# Refining an antibody Fv against Pcc1, one trial at a time

The target is the archaeal transcription factor Pcc1, or possibly one domain of it, and the binder is an antibody Fv. Every structure here is predicted and every binding outcome is inferred from those predictions; nothing was measured.

Target sequence: MMCLEADERKGIAELKLSKAFYPPKIINNAIKQFKGVKITKKEANGYFHITMKCENSSAEKLALEFCNYVLASMKTSLI

Starting design: VH: QVQLKESGPDLVQPSQTLSLTCTVSGFSLTDYDVHWVRQPPGKGLEWVGTLESDGDEYYNSALKSRLSISRDTSKNQVFLKLSSLETEDTAMYYCTRYAAYYRFFGGMDYWGQGTSVTVSS VL: DIQMTQTTSSLSASLGDRVTFSCRASQDIRSGLNWYQQKPDGTVKLLIFYADDLQSGVPSRFSGSGSGTDYSLTIANLEQEDFATYFCQQRRSYPLTFGSGTKLEIK

Folding the sequences together gives this model.
């Protein structure tokens, strides 16, 4: 359902999230909540492709925090 | 309309320096790295190198000592210099783009048509 | 440096056939593997990235698979435009490296 790649040298993390599992509203809200991080999203082949650029933190750690926020949001969503 | 176009001399002599230009349009050199790839006649693709948008240089190990890649972002140009030319440097030279932000979940999605370079005395 | 091996230099097949191309890496590349098509006129097109992700605009008859060191490209229901040379490329680490290519010829 999810793949994570990180390049700590560049401070970049890349996420591949299945649209079948992760609702668009949850993803869009999570992107809004992660201030101070440049996040880009594109959609292709049934996936959200998320890129995160971080200057001051581990890229992998930040991407894992994003994923945890998404999962927590799905747990508390109205359904 | 993403485009890349290679230009430079088609015939050069051994020991000279090859100078090629890749002119791009439809995208920014701050969002995409340009890579050079070459193909000797009748052979496969060989990655030559790149100057990444943050200034990091990566070159093919066999060419590294003779190779320089630079750019002029304001002119949408990327330059390849290969010194001390040998006949084995005869190839089709391509420039191609690679997204700076989708390094693993992407690839070389647009290629130039290539420019033929012959190294012969 | 990571070496990419495509041991088959050419394949012959007919329209409508299913063909599979193989690619092996000298070390684990954790799905950091792209596939390219080169037409006889020299034009190059990205087909598959990250082992099995289909590039936008590429027909669904193309698919990728594999993990670790062993990867495959499959074309189902071959069409005339599919007769070309296919290269794998690793994107795990610099220097980037291509396989030697497999030419698909019409039988």
């Amino acid at each position: 359902m999810m793949c994570l790649e990180a390049d700590e040298r560049k401070g970049i993390a890349e996420l591949k999230l299945s649209k079948a599992f992760y609702p668009p509203k949850i993803i869009n809200n999570a992107i809004k909540q992660f201030k101070g991080v440049k996040i880009t999203k594109k959609e292709a082949n049934g996936y959200f492709h998320i890129t995160m650029k971080c200057e001051n933190s581990s890229a992998e750690k930040l991407a894992l925090e994003f994923c945890n926020y998404v999962l927590a949001s799905m747990k508390t969503s109205l359904i | 309309q993403v485009q890349l176009k290679e230009s430079g001399p088609d015939l050069v002599q051994p020991s000279q320096t090859l100078s090629l230009t890749c002119t791009v349009s439809g995208f920014s050199l701050t969002d995409y790295d340009v890579h050079w790839v070459r193909q000797p006649p009748g052979k496969g693709l060989e990655w030559v190198g790149t100057l990444e948008s943050d200034g990091d240089e990566y070159y093919n190990s066999a060419l590294k000592s003779r190779l320089s890649i630079s750019r002029d972002t304001s002119k949408n140009q990327v330059f390849l210099k290969l010194s001390s030319l040998e006949t084995e440097d005869t190839a089709m030279y391509y420039c191609t783009r690679y997204a700076a932000y989708y390094r693993f979940f992407g690839g070389m999605d647009y290629w130039g048509q290539g420019t033929s370079v012959t190294v012969s005395s | 440096d990571i070496q990419m091996t495509q041991t088959t230099s050419s394949l012959s097949a007919s329209l409508g056939d299913r063909v599979t191309f193989s690619c092996r890496a000298s070390q684990d590349i954790r799905s950091g593997l792209n596939w390219y098509q080169q037409k006889p006129d020299g034009t190059v097109k990205l087909l598959i990235f990250y082992a099995d992700d289909l590039q936008s605009g590429v027909p669904s008859r193309f698919s990728g698979s594999g993990s670790g060191t062993d990867y495959s490209l499959t074309i189902a229901n071959l069409e005339q435009e599919d007769f070309a040379t296919y290269f794998c490329q690793q994107r795990r680490s610099y220097p980037l490296t291509f396989g030697s290519g497999t030419k698909l010829e019409i039988k």

Binder residues carry the prefix H: for the heavy chain or L: for the light chain, and residues without a prefix belong to the target. Numbering runs sequentially along each chain, not by an antibody scheme.

The starting design sits against the target's strands and adjoining loops. In the middle, CDR-H3 makes backbone hydrogen bonds to E14 and T51 and lays its aromatic side chains across the strands. On one side, H:E52, H:D54 and H:D56 of CDR-H2 form salt bridges with K10, while H:Y58 rests against R9. On the other, L:D52 and L:D53 pair with K16, and L:Y50 and L:R92 engage E5.

Each trial is compared with the reference, the best design so far, which is initially the starting design.

## 1. H:F105H

One would expect the H:F105H variant to bind the target much more weakly than the reference. The phenylalanine, in CDR-H3, lies against C3, E5, E14, L15 and K16 and makes a backbone hydrogen bond to E14. With histidine, the Fv cannot be placed reliably. A smaller, more polar ring probably covers the nonpolar parts of these residues less well.

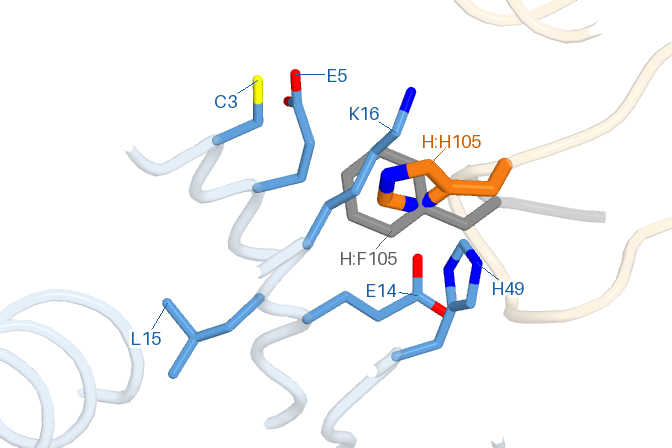
H:F105H, with the old side chain in gray, the new one in orange, and target residues C3, E5, E14, L15, K16 and H49 in blue. The close-ups each come from a single predicted structure, whose polar contacts are dashed; the discussion ignores those that don't recur across predictions.

## 2. H:R103Y, L:S31F and L:Y94P

Together, H:R103Y, L:S31F and L:Y94P greatly weaken predicted binding. H:R103 forms a salt bridge with D7 and a backbone hydrogen bond to E14, though it sits near the like charges of R9 and K10. L:S31 has no consistent contact, and L:Y94 only grazes R9. The variant has no dependable binding mode. Losing the salt bridge or constraining CDR-L3 with proline could be responsible, but the effects cannot be separated.

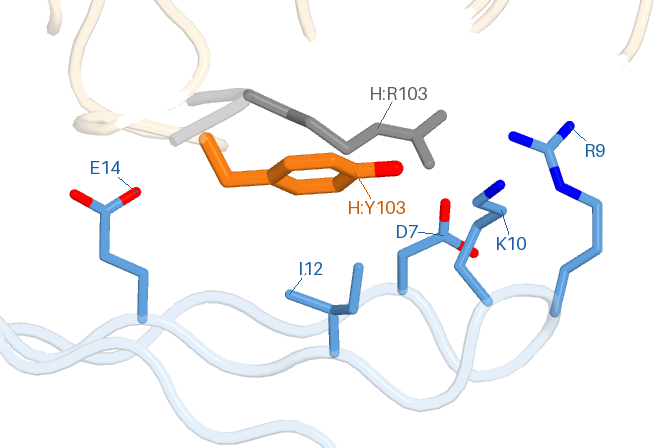
H:R103Y with target residues D7, R9, K10, I12 and E14.

## 3. H:Y58W

The binder receives H:Y58W, and the computed outcome for binding is essentially no change. Tryptophan still rests against R9 but lacks the tyrosine's hydrogen bond to it. Elsewhere, H:F104 gains contact with A6 and D7, while H:Y102 leaves H49. These shifts may roughly cancel, and the reference keeps its tyrosine.

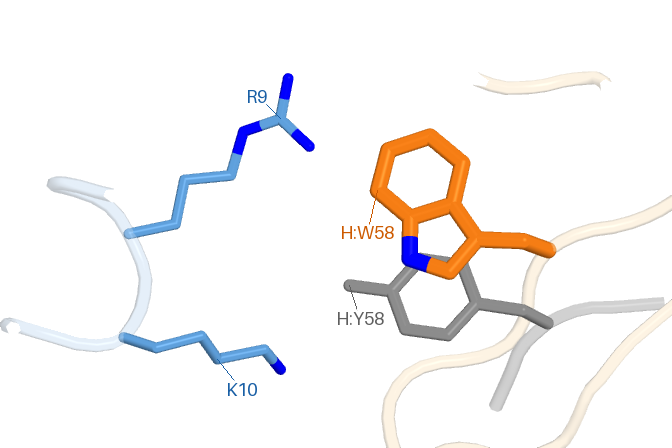
H:Y58W beside target residues R9 and K10.

## 4. H:D54W

It would seem that H:D54W leaves predicted affinity far lower. The aspartate lies against K10 and pairs with its charge, whereas the variant finds no convincing position on the target. Tryptophan removes that charge and adds a bulky ring to a cluster of acids, either of which could disrupt the hold on the lysine.

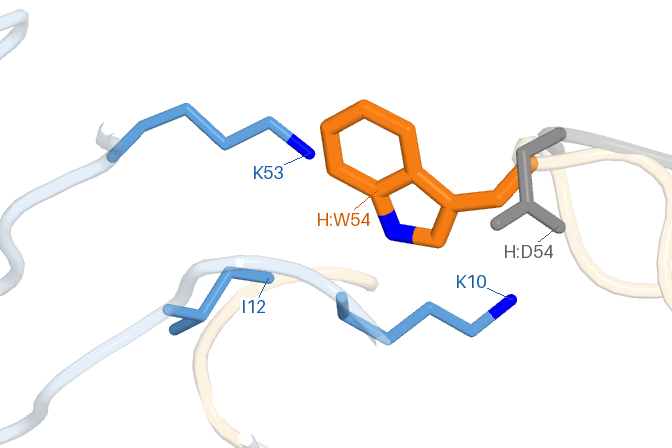
H:D54W, laid onto the reference's pose, with target residues K10, I12 and K53.

## 5. H:D54G, L:R30S and L:L54A

The computed verdict on H:D54G, L:R30S and L:L54A is sharply reduced binding. In the reference, H:D54 pairs with K10, L:R30 brushes E5, and L:L54 makes a backbone hydrogen bond to N45. The new complex is too uncertain to read. A need for the acid at H:D54 would fit both this trial and the previous one, although the light-chain mutations may contribute.

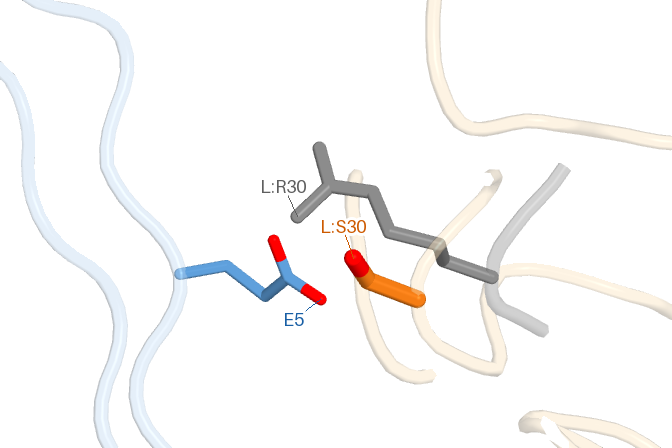
L:R30S with target residue E5.

## 6. L:Y50M

After L:Y50M, the modelled interface is plausibly much less stable. This CDR-L2 tyrosine sits against C3 and E5 and hydrogen-bonds to E5. No reliable arrangement emerges with methionine, which offers neither a flat ring nor a hydroxyl. The site may need either feature or both.

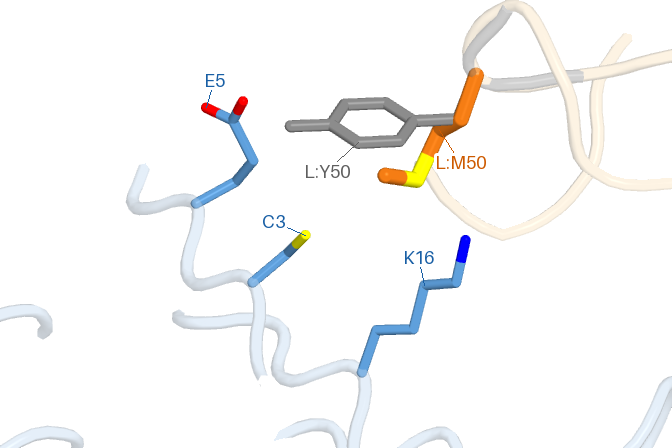
L:Y50M, overlaid on the reference's pose, with target residues C3, E5 and K16.

## 7. H:E52D

One would expect the H:E52D variant to bind more weakly than the reference. The glutamate forms a salt bridge with K10, and with aspartate the Fv's placement becomes uncertain. Because the charge is kept and the side chain is one carbon shorter, reach is the likely problem.

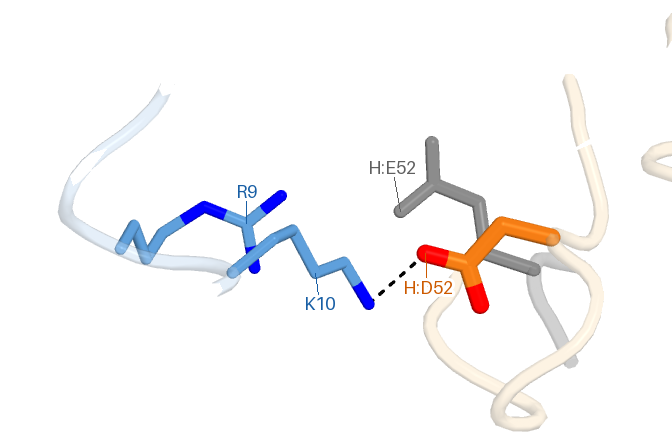
H:E52D near target residues R9 and K10.

## 8. H:D56E, L:L54A and L:Y94V

Combining H:D56E, L:L54A and L:Y94V markedly weakens predicted binding. The original residues supply, respectively, a salt bridge to K10, a backbone hydrogen bond to N45 and a glancing contact with R9. The variant's structure is too doubtful to show which survive. A longer acid might fit poorly around K10, or the smaller light-chain residues might support their loops less well.

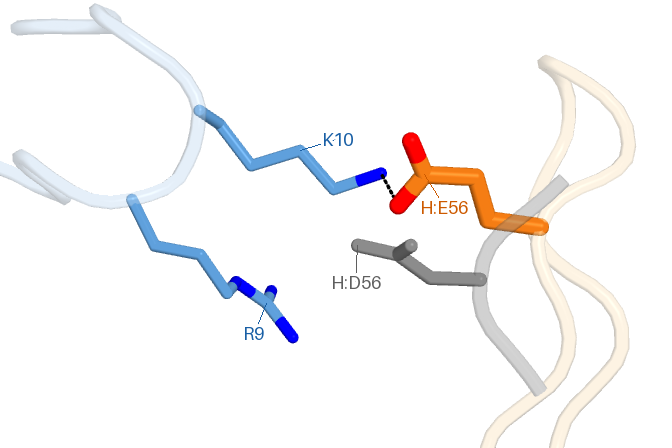
H:D56E near target residues R9 and K10.

## 9. L:L54S, L:R92L and L:Y94F

The light chain receives L:L54S, L:R92L and L:Y94F, and the predicted outcome for binding is a steep decline. No trustworthy complex results. Leucine cannot reproduce the salt bridge from L:R92 to E5, which makes it a natural suspect. However, the residues that meet N45 and skim R9 change too, so the cause stays open.

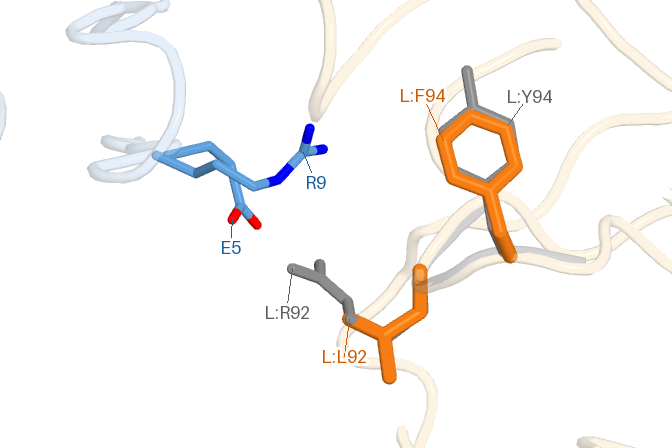
L:R92L and L:Y94F, laid onto the reference's pose, with target residues E5 and R9.

## 10. H:Y58I

It would seem that H:Y58I leaves predicted affinity about where it was. Isoleucine gives up the hydrogen bond to R9 and hardly reaches that residue. H:R103 gains contact with I12, while packing is lost between H:Y101 and T51 and between H:F104 and E14. Taken with trial 3, this suggests that neither the hydroxyl nor the ring is essential here. The reference is still the starting design.

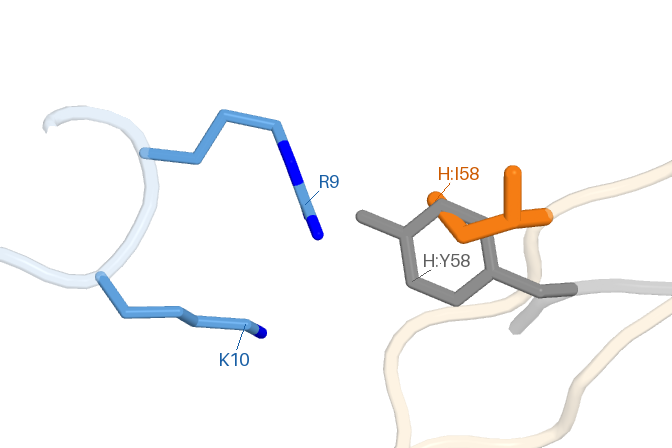
H:Y58I beside target residues R9 and K10.

## 11. L:D53E

The computed verdict on L:D53E is improved binding. Glutamate keeps the aspartate's packing and salt bridge with K16 and adds hydrogen bonds to N45 and H49. Elsewhere, H:Y101 meets I12 and H:F105 meets H49, while L:Y50 loses touch with C3. The extra carbon probably lets the acid reach new partners without leaving its lysine. This variant becomes the reference.

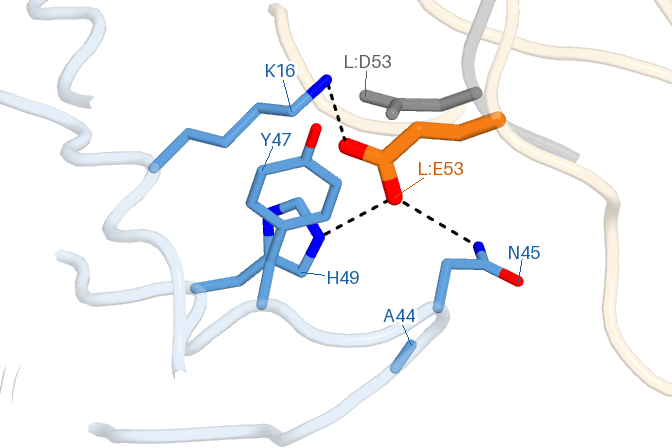
L:D53E with target residues K16, A44, N45, Y47 and H49.

## 12. H:D56G

After H:D56G, the modelled interface is plausibly less stable. The salt bridge to K10 disappears, and glycine makes no lasting contact in its place. H:Y102 also trades its packing on H49 for a backbone hydrogen bond to E14. The missing charge pair is the simplest explanation, and the reference stays as it is.

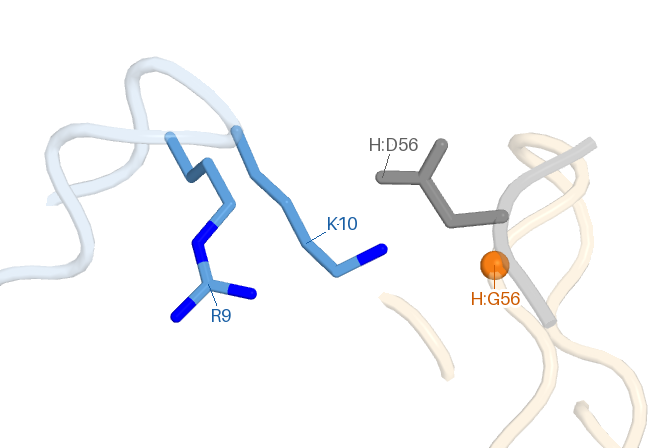
H:D56G near target residues R9 and K10.

## 13. H:D56G, H:Y101T and H:Y102W

One would expect the variant with H:D56G, H:Y101T and H:Y102W to bind more tightly than the reference. Glycine again forfeits a salt bridge to K10. H:T101 keeps the backbone hydrogen bond to T51 but sheds the tyrosine's packing on I12, T51 and K53. H:W102 loses a hydrogen bond to T40, still covers K42, H49 and T51, and extends to I50. In addition, H:R103 settles against I12, L:E53 lies against H49, and H:F105 gains a backbone hydrogen bond to K42.

Since H:D56G alone is unfavorable, the CDR-H3 mutations apparently outweigh its cost. The broad tryptophan ring may cover the strands better, but its effect cannot be separated from the threonine's. All three mutations enter the reference.

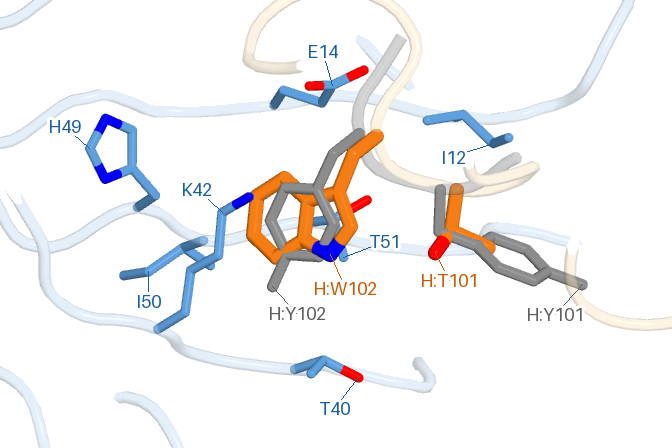
H:Y102W and H:Y101T with target residues I12, E14, T40, K42, H49, I50 and T51.

## 14. L:L96Y

L:L96Y strengthens predicted binding. Neither leucine nor tyrosine at this CDR-L3 position touches the target consistently, and elsewhere H:D54 loses its packing on K10 and H:F105 its packing on E5. The contacts do not explain the gain, though an indirect effect on loop support is possible. The mutation is carried forward.

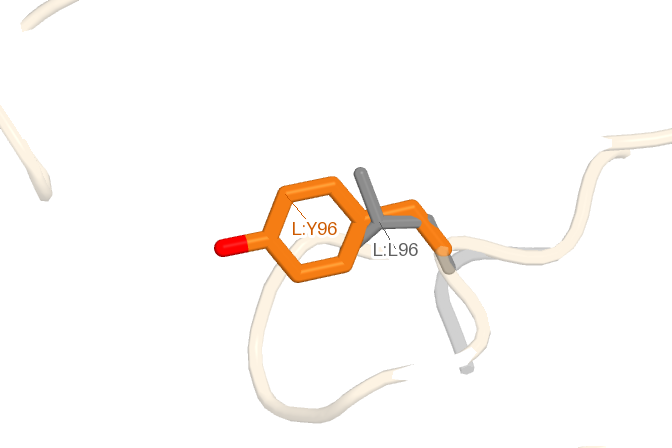
L:L96Y, with no target residue close enough to be drawn.

## 15. H:T101D, H:W102H and H:R103Y

CDR-H3 receives H:T101D, H:W102H and H:R103Y, and the predicted outcome for binding is a large decline. H:D101 makes a backbone hydrogen bond to K42 instead of T51. Where tryptophan spans E14, K42, H49, I50 and T51, histidine covers only H49. H:Y103 keeps the arginine's contacts with I12 and E14, adds T51 and removes the like charge near R9.

H:F104 gains contact with I12 and A13, and H:F105 with C3, but H:F105 loses its backbone hydrogen bonds to E14 and K42, and H:Y58 no longer lies against R9. Reduced coverage and altered backbone bonding probably outweigh the gains, though no single mutation can be blamed. The reference is unchanged.

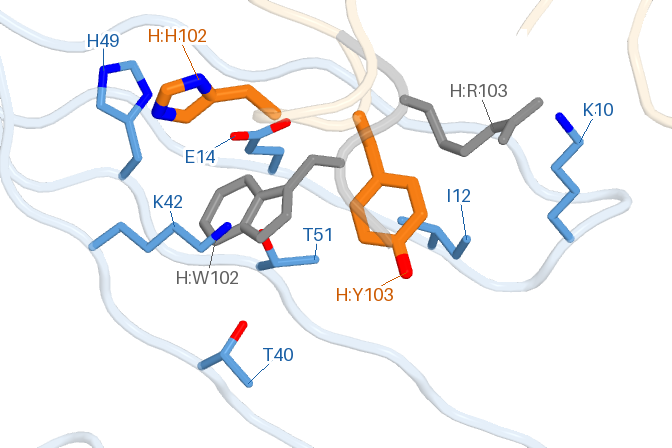
H:R103Y and H:W102H with target residues K10, I12, E14, T40, K42, H49 and T51.

## 16. H:F105W

It would seem that H:F105W leaves predicted affinity far lower. In the reference, the phenylalanine nestles among E14, L15, K16 and H49, with backbone hydrogen bonds to E14 and K42. Tryptophan yields no well-defined complex and is not kept. With histidine also faring badly, this site appears to need phenylalanine's particular size and nonpolar character.

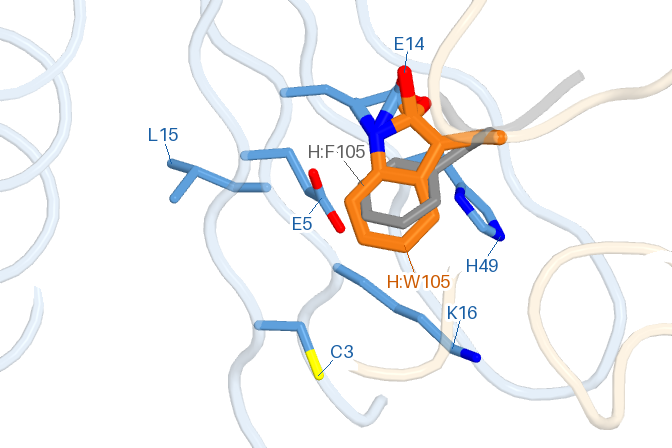
H:F105W with target residues C3, E5, E14, L15, K16 and H49.

## The resulting design and what Pcc1 favors

The best design is the one from trial 14. It carries H:D56G, H:Y101T, H:Y102W, L:D53E and L:L96Y, has a confidently modelled interface, and is predicted to bind far better than the starting design.

Final design: VH: QVQLKESGPDLVQPSQTLSLTCTVSGFSLTDYDVHWVRQPPGKGLEWVGTLESDGGEYYNSALKSRLSISRDTSKNQVFLKLSSLETEDTAMYYCTRYAATWRFFGGMDYWGQGTSVTVSS VL: DIQMTQTTSSLSASLGDRVTFSCRASQDIRSGLNWYQQKPDGTVKLLIFYADELQSGVPSRFSGSGSGTDYSLTIANLEQEDFATYFCQQRRSYPYTFGSGTKLEIK

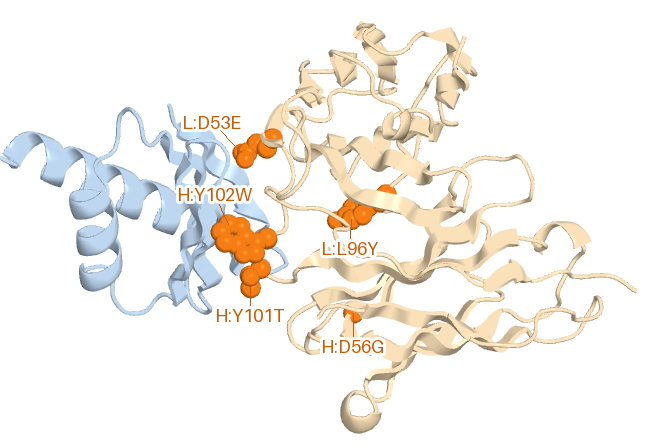
The whole final complex, with the target in pale blue, the binder in pale orange, and side chains that differ from the start as orange spheres.

At the center, the predictions favor a CDR-H3 that makes backbone hydrogen bonds to E14, K42 and T51 and covers the strands with aromatic rings. H:F105 is preferred over both a smaller and a larger ring, and H:W102 is favored in combination with H:T101. H:R103 and H:F104 also contact the strands, but the first is never changed alone and the second is untested.

On the flanks, the predictions favor acids of suitable length facing the target's lysines: H:E52 and H:D54 at K10, and L:D52 and the longer L:E53 at K16. An aspartate at heavy-chain position 56 also seems helpful, although the best design does without it. E5 is met by the hydrogen-bonding ring of L:Y50 and the positive charge of L:R92. H:Y58 tolerates both replacements tried, and tyrosine is favored at light-chain position 96 despite making no steady contact.

The predictions argue against resizing H:F105, shortening H:E52, putting bulk in place of H:D54, or exchanging L:Y50 for a flexible nonpolar chain. Even swaps between aspartate and glutamate deserve care, because reach appears to matter alongside charge on this surface.